# Side-chain replacements in a minibinder for YafP

The target is the putative N-acetyltransferase YafP from Vibrio.

Target sequence: MHDEIIITSNQNKFLPTLRQIYLASRTTTFKWLDSKQFCLADFDIDVEGEQIWVALCKGNPVGFISIWEPENFIHHLYISPEYTRKGIGARLLEFVKPRYTRLSLKCMQPNKSALNFYQSHGFISQSQHMDEFGGYHYLTYEE

Starting minibinder: MRLSAKDPHDARILRAKVRFMYARALRLGTSRADLERRIRELVALHPDFDFEEIREEVEEEQR

The predicted pose of the binder on its target:
């Protein structure tokens, strides 16, 4: 039996799990950063005011995408480490693509797998920059 | 990743988020103390923001 994935808007009952996903995924993904800086409260601050879509597996959150809608900026796309490589990231990304005329995001240069993922889904690197966390690509998608 | 106040793209978004938080709190009557506490937590992560300027701008717009 295949696990069913449902994408829905965020609800308060999902927040404890989303905080865990954000912490665990960042710790696994950004190994070049000091993960001692990461804590559960980071999620609430980092997503303030953003639209969040949640991927549910049997009612439990397994991933999310958050968007700063005034600029169509995808701020976060994270999948629970136990659910990676099951196409959930692609499902979330394809869910949001038709909702906006243009999307943008930042992808840290060391995160090669994410860069490959976004580019295989039609995102194009427009420029590269440096911030206090390291170098990043600014990627865009236009329908 | 957390937005960086030193990156122009991120700084613009952070400013817009702070403006949004203030405007919503004023409209909904959120206590000033609670709002200021939340803003201080955000500003502590982004010390280059002048949140007093943002507060003044939002309050003038709400008059």
């Amino acid at each position: 039996m295949h696990d069913e994935i449902i994408i829905t808007s965020n609800q308060n009952k999902f927040l404890p799990t989303l905080r865990q996903i954000y912490l665990a995924s960042r710790t696994t993904t950004f190994k070049w950063l000091d993960s001692k800086q990461f804590c559960l409260a980071d999620f609430d601050i980092d997503v303030e005011g953003e639209q969040i879509w949640v991927a549910l597996c049997k009612g439990n959150p397994v991933g999310f995408i958050s968007i700063w809608e005034p600029e169509n900026f995808i701020h976060h796309l994270y999948i629970s480490p136990e659910y990676t490589r099951k196409g959930i990231g692609a499902r979330l990304l394809e869910f949001v693509k038709p909702r906006y005329t243009r999307l943008s995001l930042k992808c840290m240069q060391p995160n090669k797998s994410a860069l490959n993922f976004y580019q295989s889904h039609g995102f194009i690197s427009q420029s590269q920059h440096m911030d206090e966390f390291g170098g990043y690509h600014y990627l865009t998608y236009e329908e | 990743m957390r937005l960086s106040a030193k990156d122009p793209h991120d700084a613009r978004i952070l400013r817009a988020k702070v403006r949004f938080m203030y405007a919503r709190a004023l409209r909904l009557g959120t206590s000033r103390a609670d709002l200021e506490r939340r803003i201080r937590e955000l500003v502590a992560l982004h010390p280059d923001f002048d949140f007093e300027e943002i507060r003044e701008e939002v309050e003038e717009e709400q008059r």

All structures and outcomes here are computed by a predictive model, not measured.

## K6Y, R24K and R38I

The binder's loop residue K6 grazes target E132, while its helical R24 and R38 form salt bridges with target E48. Replacing all three greatly reduces predicted binding, so the starting design remains the running best. No reliable pose emerges. Weaker charge pairing with E48 is a possible cause.

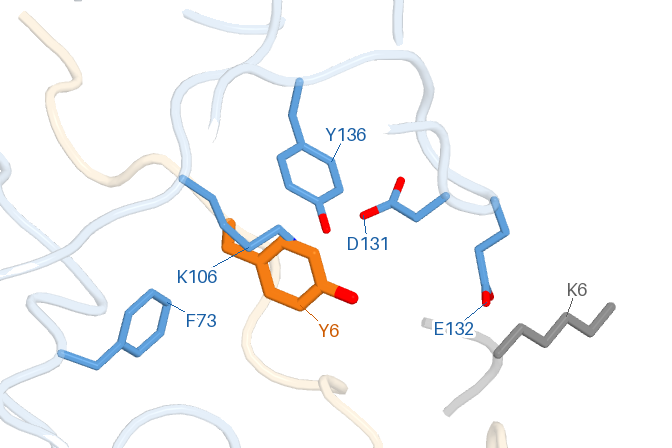
K6Y laid onto the earlier pose near target E132, with the old side chain gray, the new one orange and target residues blue. Dashes in these pictures mark polar contacts in a single prediction; some don't hold up in repeat predictions, and the text doesn't count them.

## M1S and L3Q

At the binder's N-terminus, M1 nestles against target F30, L33, M108 and F133, and L3 rests on target H75. The mutant is predicted to bind far more weakly and is discarded. Its placement is uncertain, but polar side chains probably cannot supply the same hydrophobic packing.

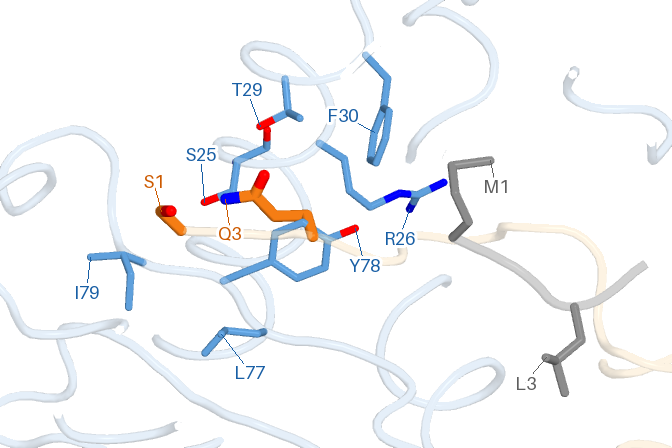
M1S and L3Q laid onto the earlier pose near target F30 and Y78.

## D10S, M21R and R38Y

Binder D10, in helix 1, pairs with target K106 but lies near the like-charged D131; binder M21 and R38 meet target E48. The modelled interaction gets much weaker, and the mutant is dropped. S10 hydrogen-bonds to K106, and R21 bridges to E48 while Y38 loses contact. These substitutes apparently do not make up for the original pairings.

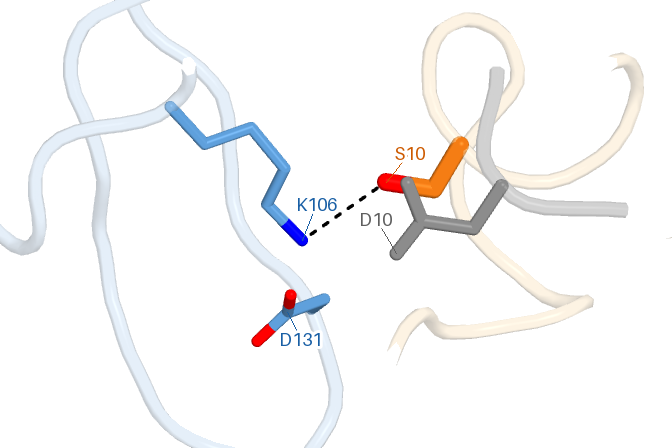
D10S with target K106 and D131.

## A5S and D10F

Binder A5 has no lasting target contact, whereas D10 pairs with target K106. Predicted binding is reduced, leaving the running best unchanged. S5 stays clear, and F10 packs against target F73, K106 and Y136. Nonpolar contact seems a poor exchange for the salt bridge.

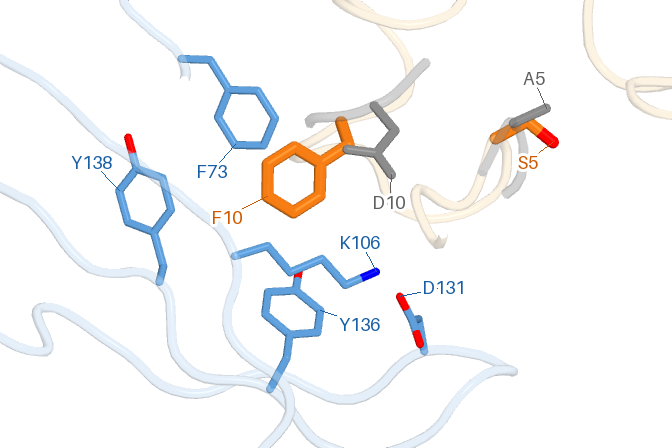
D10F and A5S with target F73, K106 and Y136.

## S4N and L45H

Binder S4 packs against and hydrogen-bonds to target E132; L45, in helix 2, makes no persistent contact. Predicted binding improves, and this mutant becomes the running best. N4 lies against target E132 and F133, while H45 remains uninvolved. New salt bridges from binder K6 to E132 and binder D7 to target K106 may explain the gain.

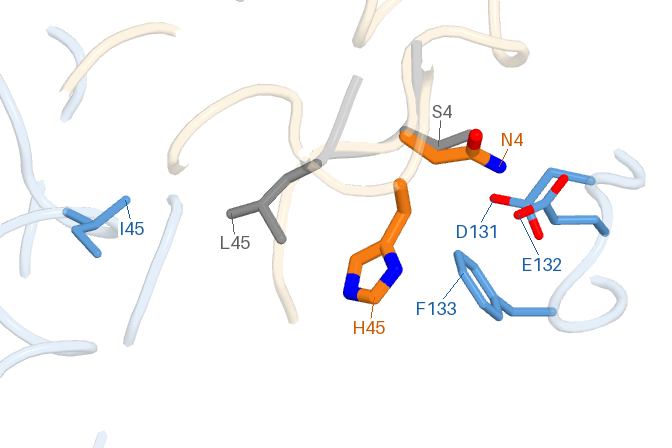
S4N and L45H with target I45, E132 and F133.

## H9Q and E41Y

Binder H9, in helix 1, rests on target F73, and E41, in helix 2, on target I45. The pair of replacements is computed to be strongly unfavorable and is not kept. Q9 only brushes its neighbors. Y41 reaches target D42, I45 and D46, while binder R2 loses its salt bridges to those aspartates, suggesting that the tyrosine competes for the site.

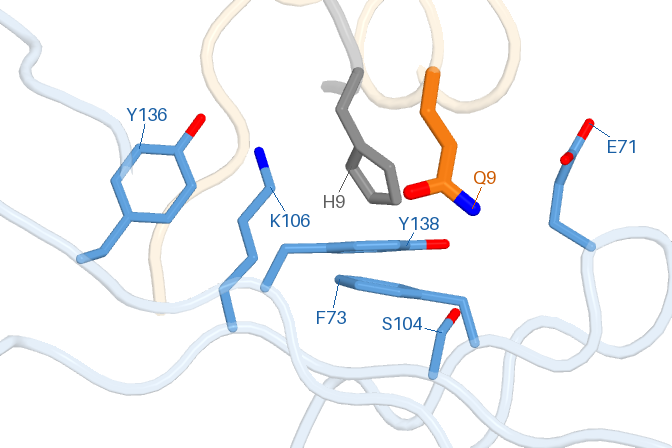
H9Q with target E71, F73 and Y138.

## I13A and M21Y

In helix 1, binder I13 packs against target W68 and F73, and M21 against target E48. Predicted binding falls sharply, so neither replacement is retained. The model finds no dependable pose. Alanine may be too small to cover the aromatic rings, though the tyrosine could also be responsible.

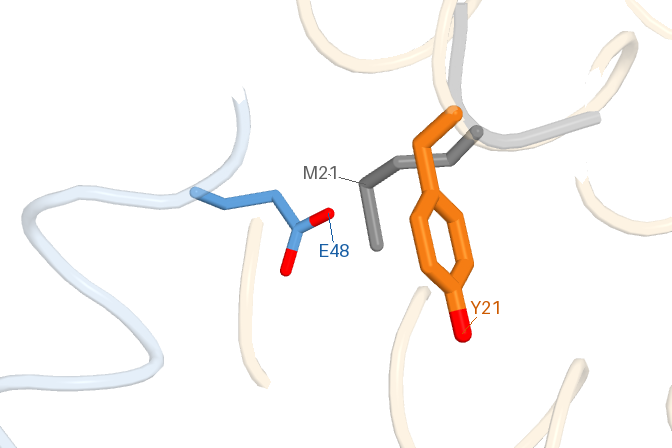
M21Y laid onto the earlier pose beside target E48.

## A16G and I54V

Binder A16 touches target W68, while I54, in helix 3, has no regular target partner. Superior by the score, this mutant is the new running best. G16 barely reaches W68, and V54 stays away. Binder H45 now meets target I45, but R2 loses its bridge to target D46; the contacts do not clearly explain the gain.

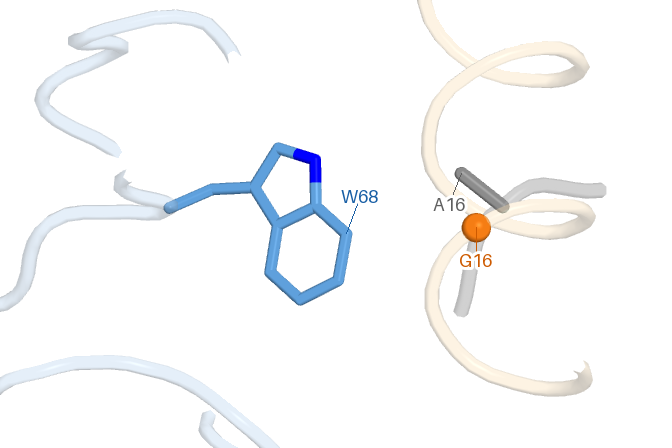
A16G beside target W68.

## H9R and K17A

Binder H9 contacts target F73. Binder K17 packs against target W68 and E50, pairs with the E50 carboxylate and hydrogen-bonds to the E48 backbone. The modelled interaction weakens drastically, and the mutant is set aside. No pose is trustworthy, but alanine would be unable to sustain the lysine's polar network.

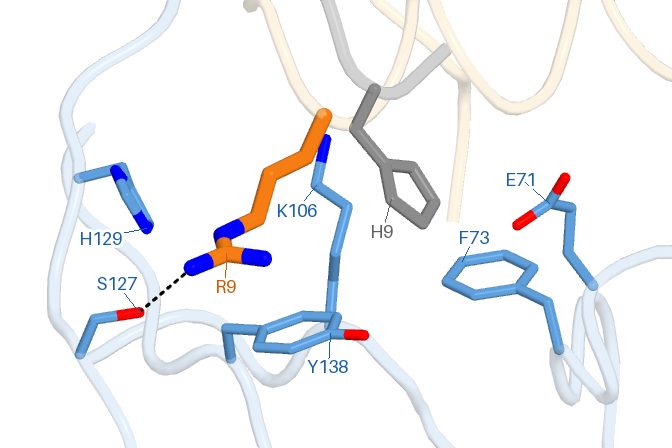
H9R with target E71, F73 and Y138.

## L42F and E53G

Binder L42, in helix 2, skims target I45; E53, in helix 3, has no stable contact. This mutant is predicted to bind more tightly and takes over as the running best. F42 packs against target I45 and E48, and binder R38 gains a hydrogen bond to the target D44 backbone. Since G53 remains outside the interface, the ring's greater reach is the likelier explanation.

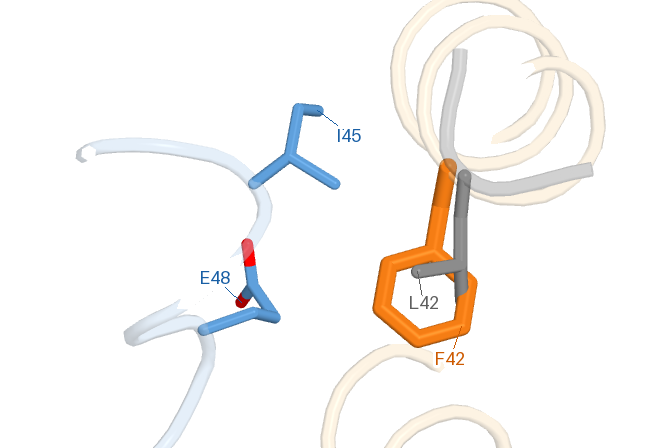
L42F with target I45 and E48.

## M21Y and F42L

Binder M21 lies against target E48, and F42 against target I45 and E48. The mutant is far inferior by the score and goes no further. Y21 still touches E48, but L42 merely grazes I45. The lost ring packing probably contributes, although M21Y has now appeared in two large declines.

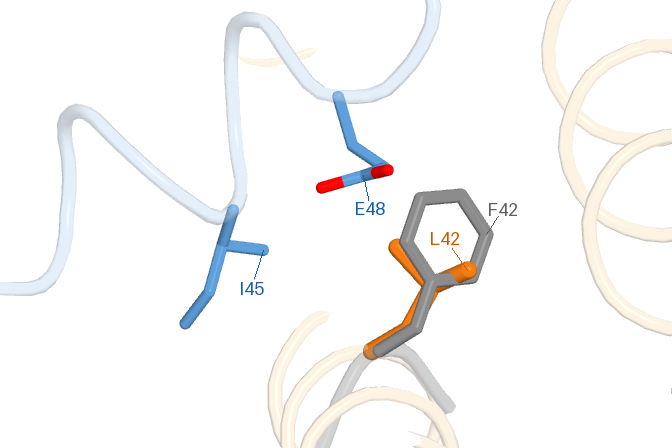
F42L with target I45 and E48.

## R12Y and K17R

Binder R12 forms a salt bridge with target E71, and K17 engages target E50, W68 and the D46 and E48 backbone. Predicted binding is reduced, and the running best stands. Y12 touches E71 without the charge pairing. R17 preserves the lysine's contacts and adds a hydrogen bond to target H75, but binder F42 leaves E48. The bulkier arginine may disturb neighboring packing.

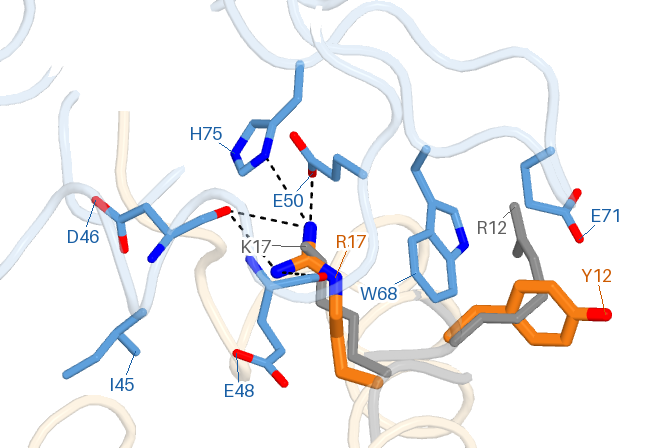
K17R and R12Y with target E48, E50, W68, E71 and H75.

## K17W and F42Y

Binder K17 and F42 both contact target E48, with K17 also bridging to E50. The modelled interaction becomes much weaker, so the mutant is abandoned. W17 loses that bridge, Y42 retains only target I45, and the pose shifts, taking binder M1 off target F30, L33 and F133. An uncharged, bulky ring probably suits this acidic loop poorly.

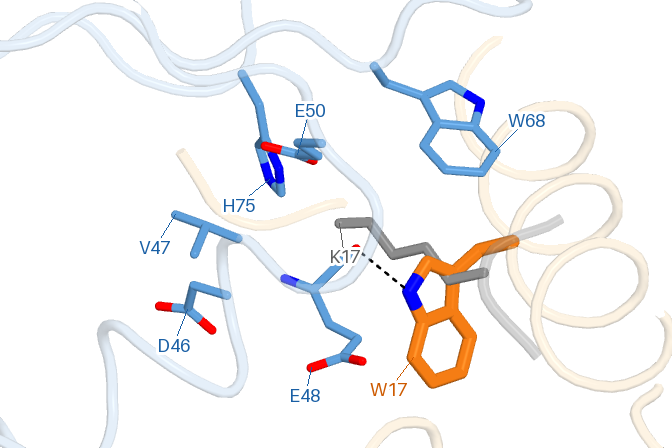
K17W with target E48, E50 and W68.

## R12M, F20W and L35V

Binder R12 pairs with target E71, F20 in helix 1 lies on target G49, and L35 in helix 2 lacks a consistent contact. The combination is computed to be favorable and becomes the running best. M12 keeps only packing against E71, so that salt bridge appears dispensable. V35 stays clear, while W20 spans target E48, G49 and W68. Its broader ring plausibly accounts for the gain.

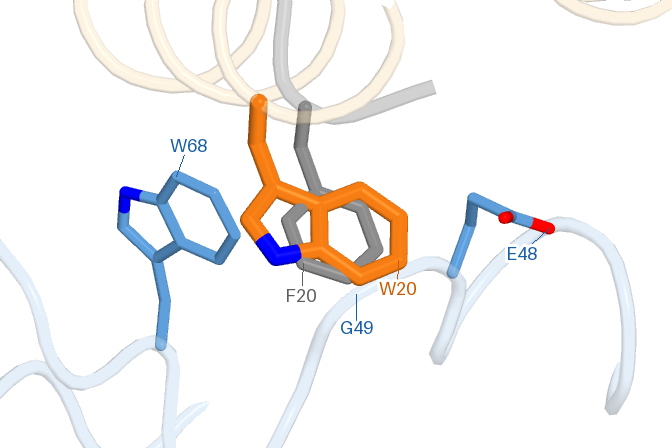
F20W with target E48, G49 and W68.

## K17R, R38F and F42I

Binder K17, R38 and F42 surround target E48, supplying a backbone hydrogen bond, a salt bridge and packing, respectively. The mutant is predicted to bind much more weakly and is not adopted. Its pose is unresolved. The replacements may together undermine the hold on this loop.

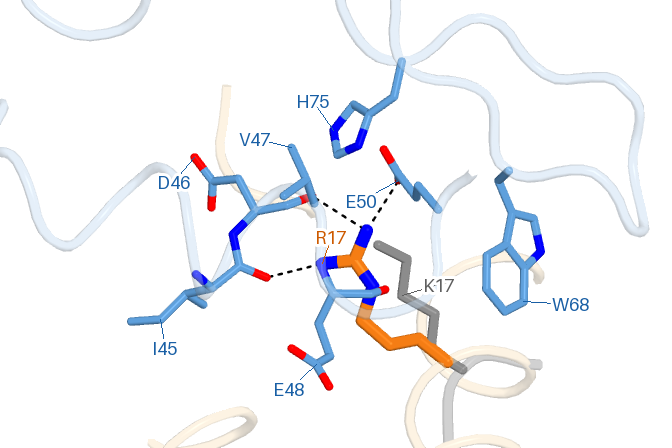
K17R with target E48, E50 and W68.

## R2E and F42L

Binder R2 forms salt bridges with target D42 and D46, and binder F42 covers target I45 and E48. Predicted binding drops steeply, and the running best is retained. E2 only brushes target F133, while L42 packs against I45 alone. Repulsion between glutamate and the aspartates likely compounds the loss of the ring.

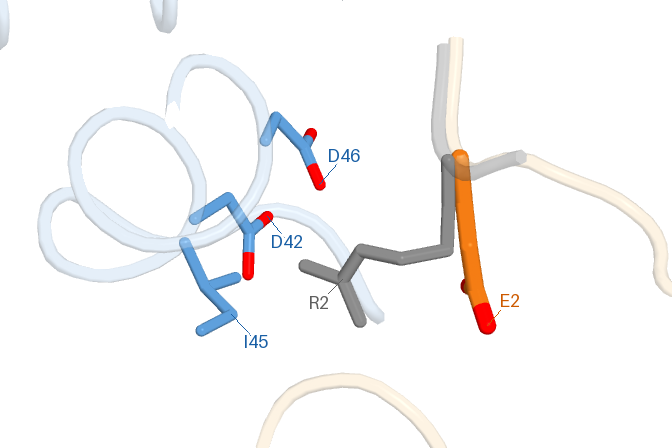
R2E with target D42, I45 and D46.

## What the target wants from a binder

The overall best design carries S4N, R12M, A16G, F20W, L35V, L42F, L45H, E53G and I54V. Its predicted binding is greatly improved over the start, and its interface is modelled with confidence.

Final minibinder: MRLNAKDPHDAMILRGKVRWMYARALRLGTSRADVERRIREFVAHHPDFDFEGVREEVEEEQR

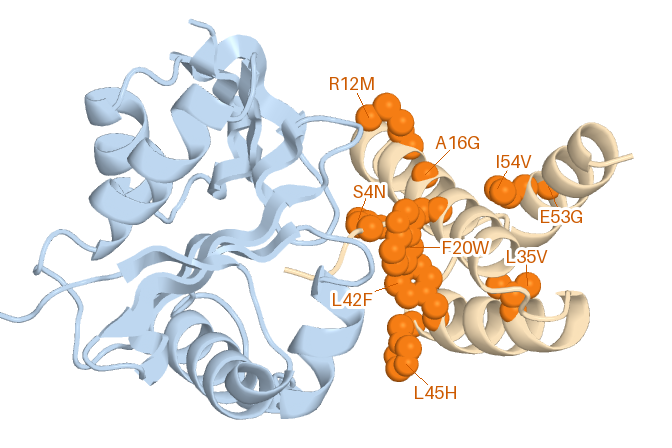
The final complex, with the target pale blue, the binder pale orange and side chains that differ from the start as orange spheres.

Because replacements came in groups, individual preferences remain inferences. The predictions favor complementary charges: binder R2 against target D42 and D46, K17 against E50, R38 against E48, K6 against E132, and binder D7 and D10 against target K106.

They also favor nonpolar or aromatic packing: binder M1 on target F30 and L33, L3 on H75, H9 on F73, and I13 on W68 and F73. Broad rings suit binder positions 20 and 42, with tryptophan covering target E48, G49 and W68 and phenylalanine covering I45 and E48.

The predictions argue against reversing the charge at binder position 2, removing it at 10, 17 or 38, making the N-terminal anchor polar, or shrinking I13 or F42. Even arginine at 17 appears only in inferior mutants, as do tyrosine and arginine at 21. Extra contacts seem to help little when they displace established ones.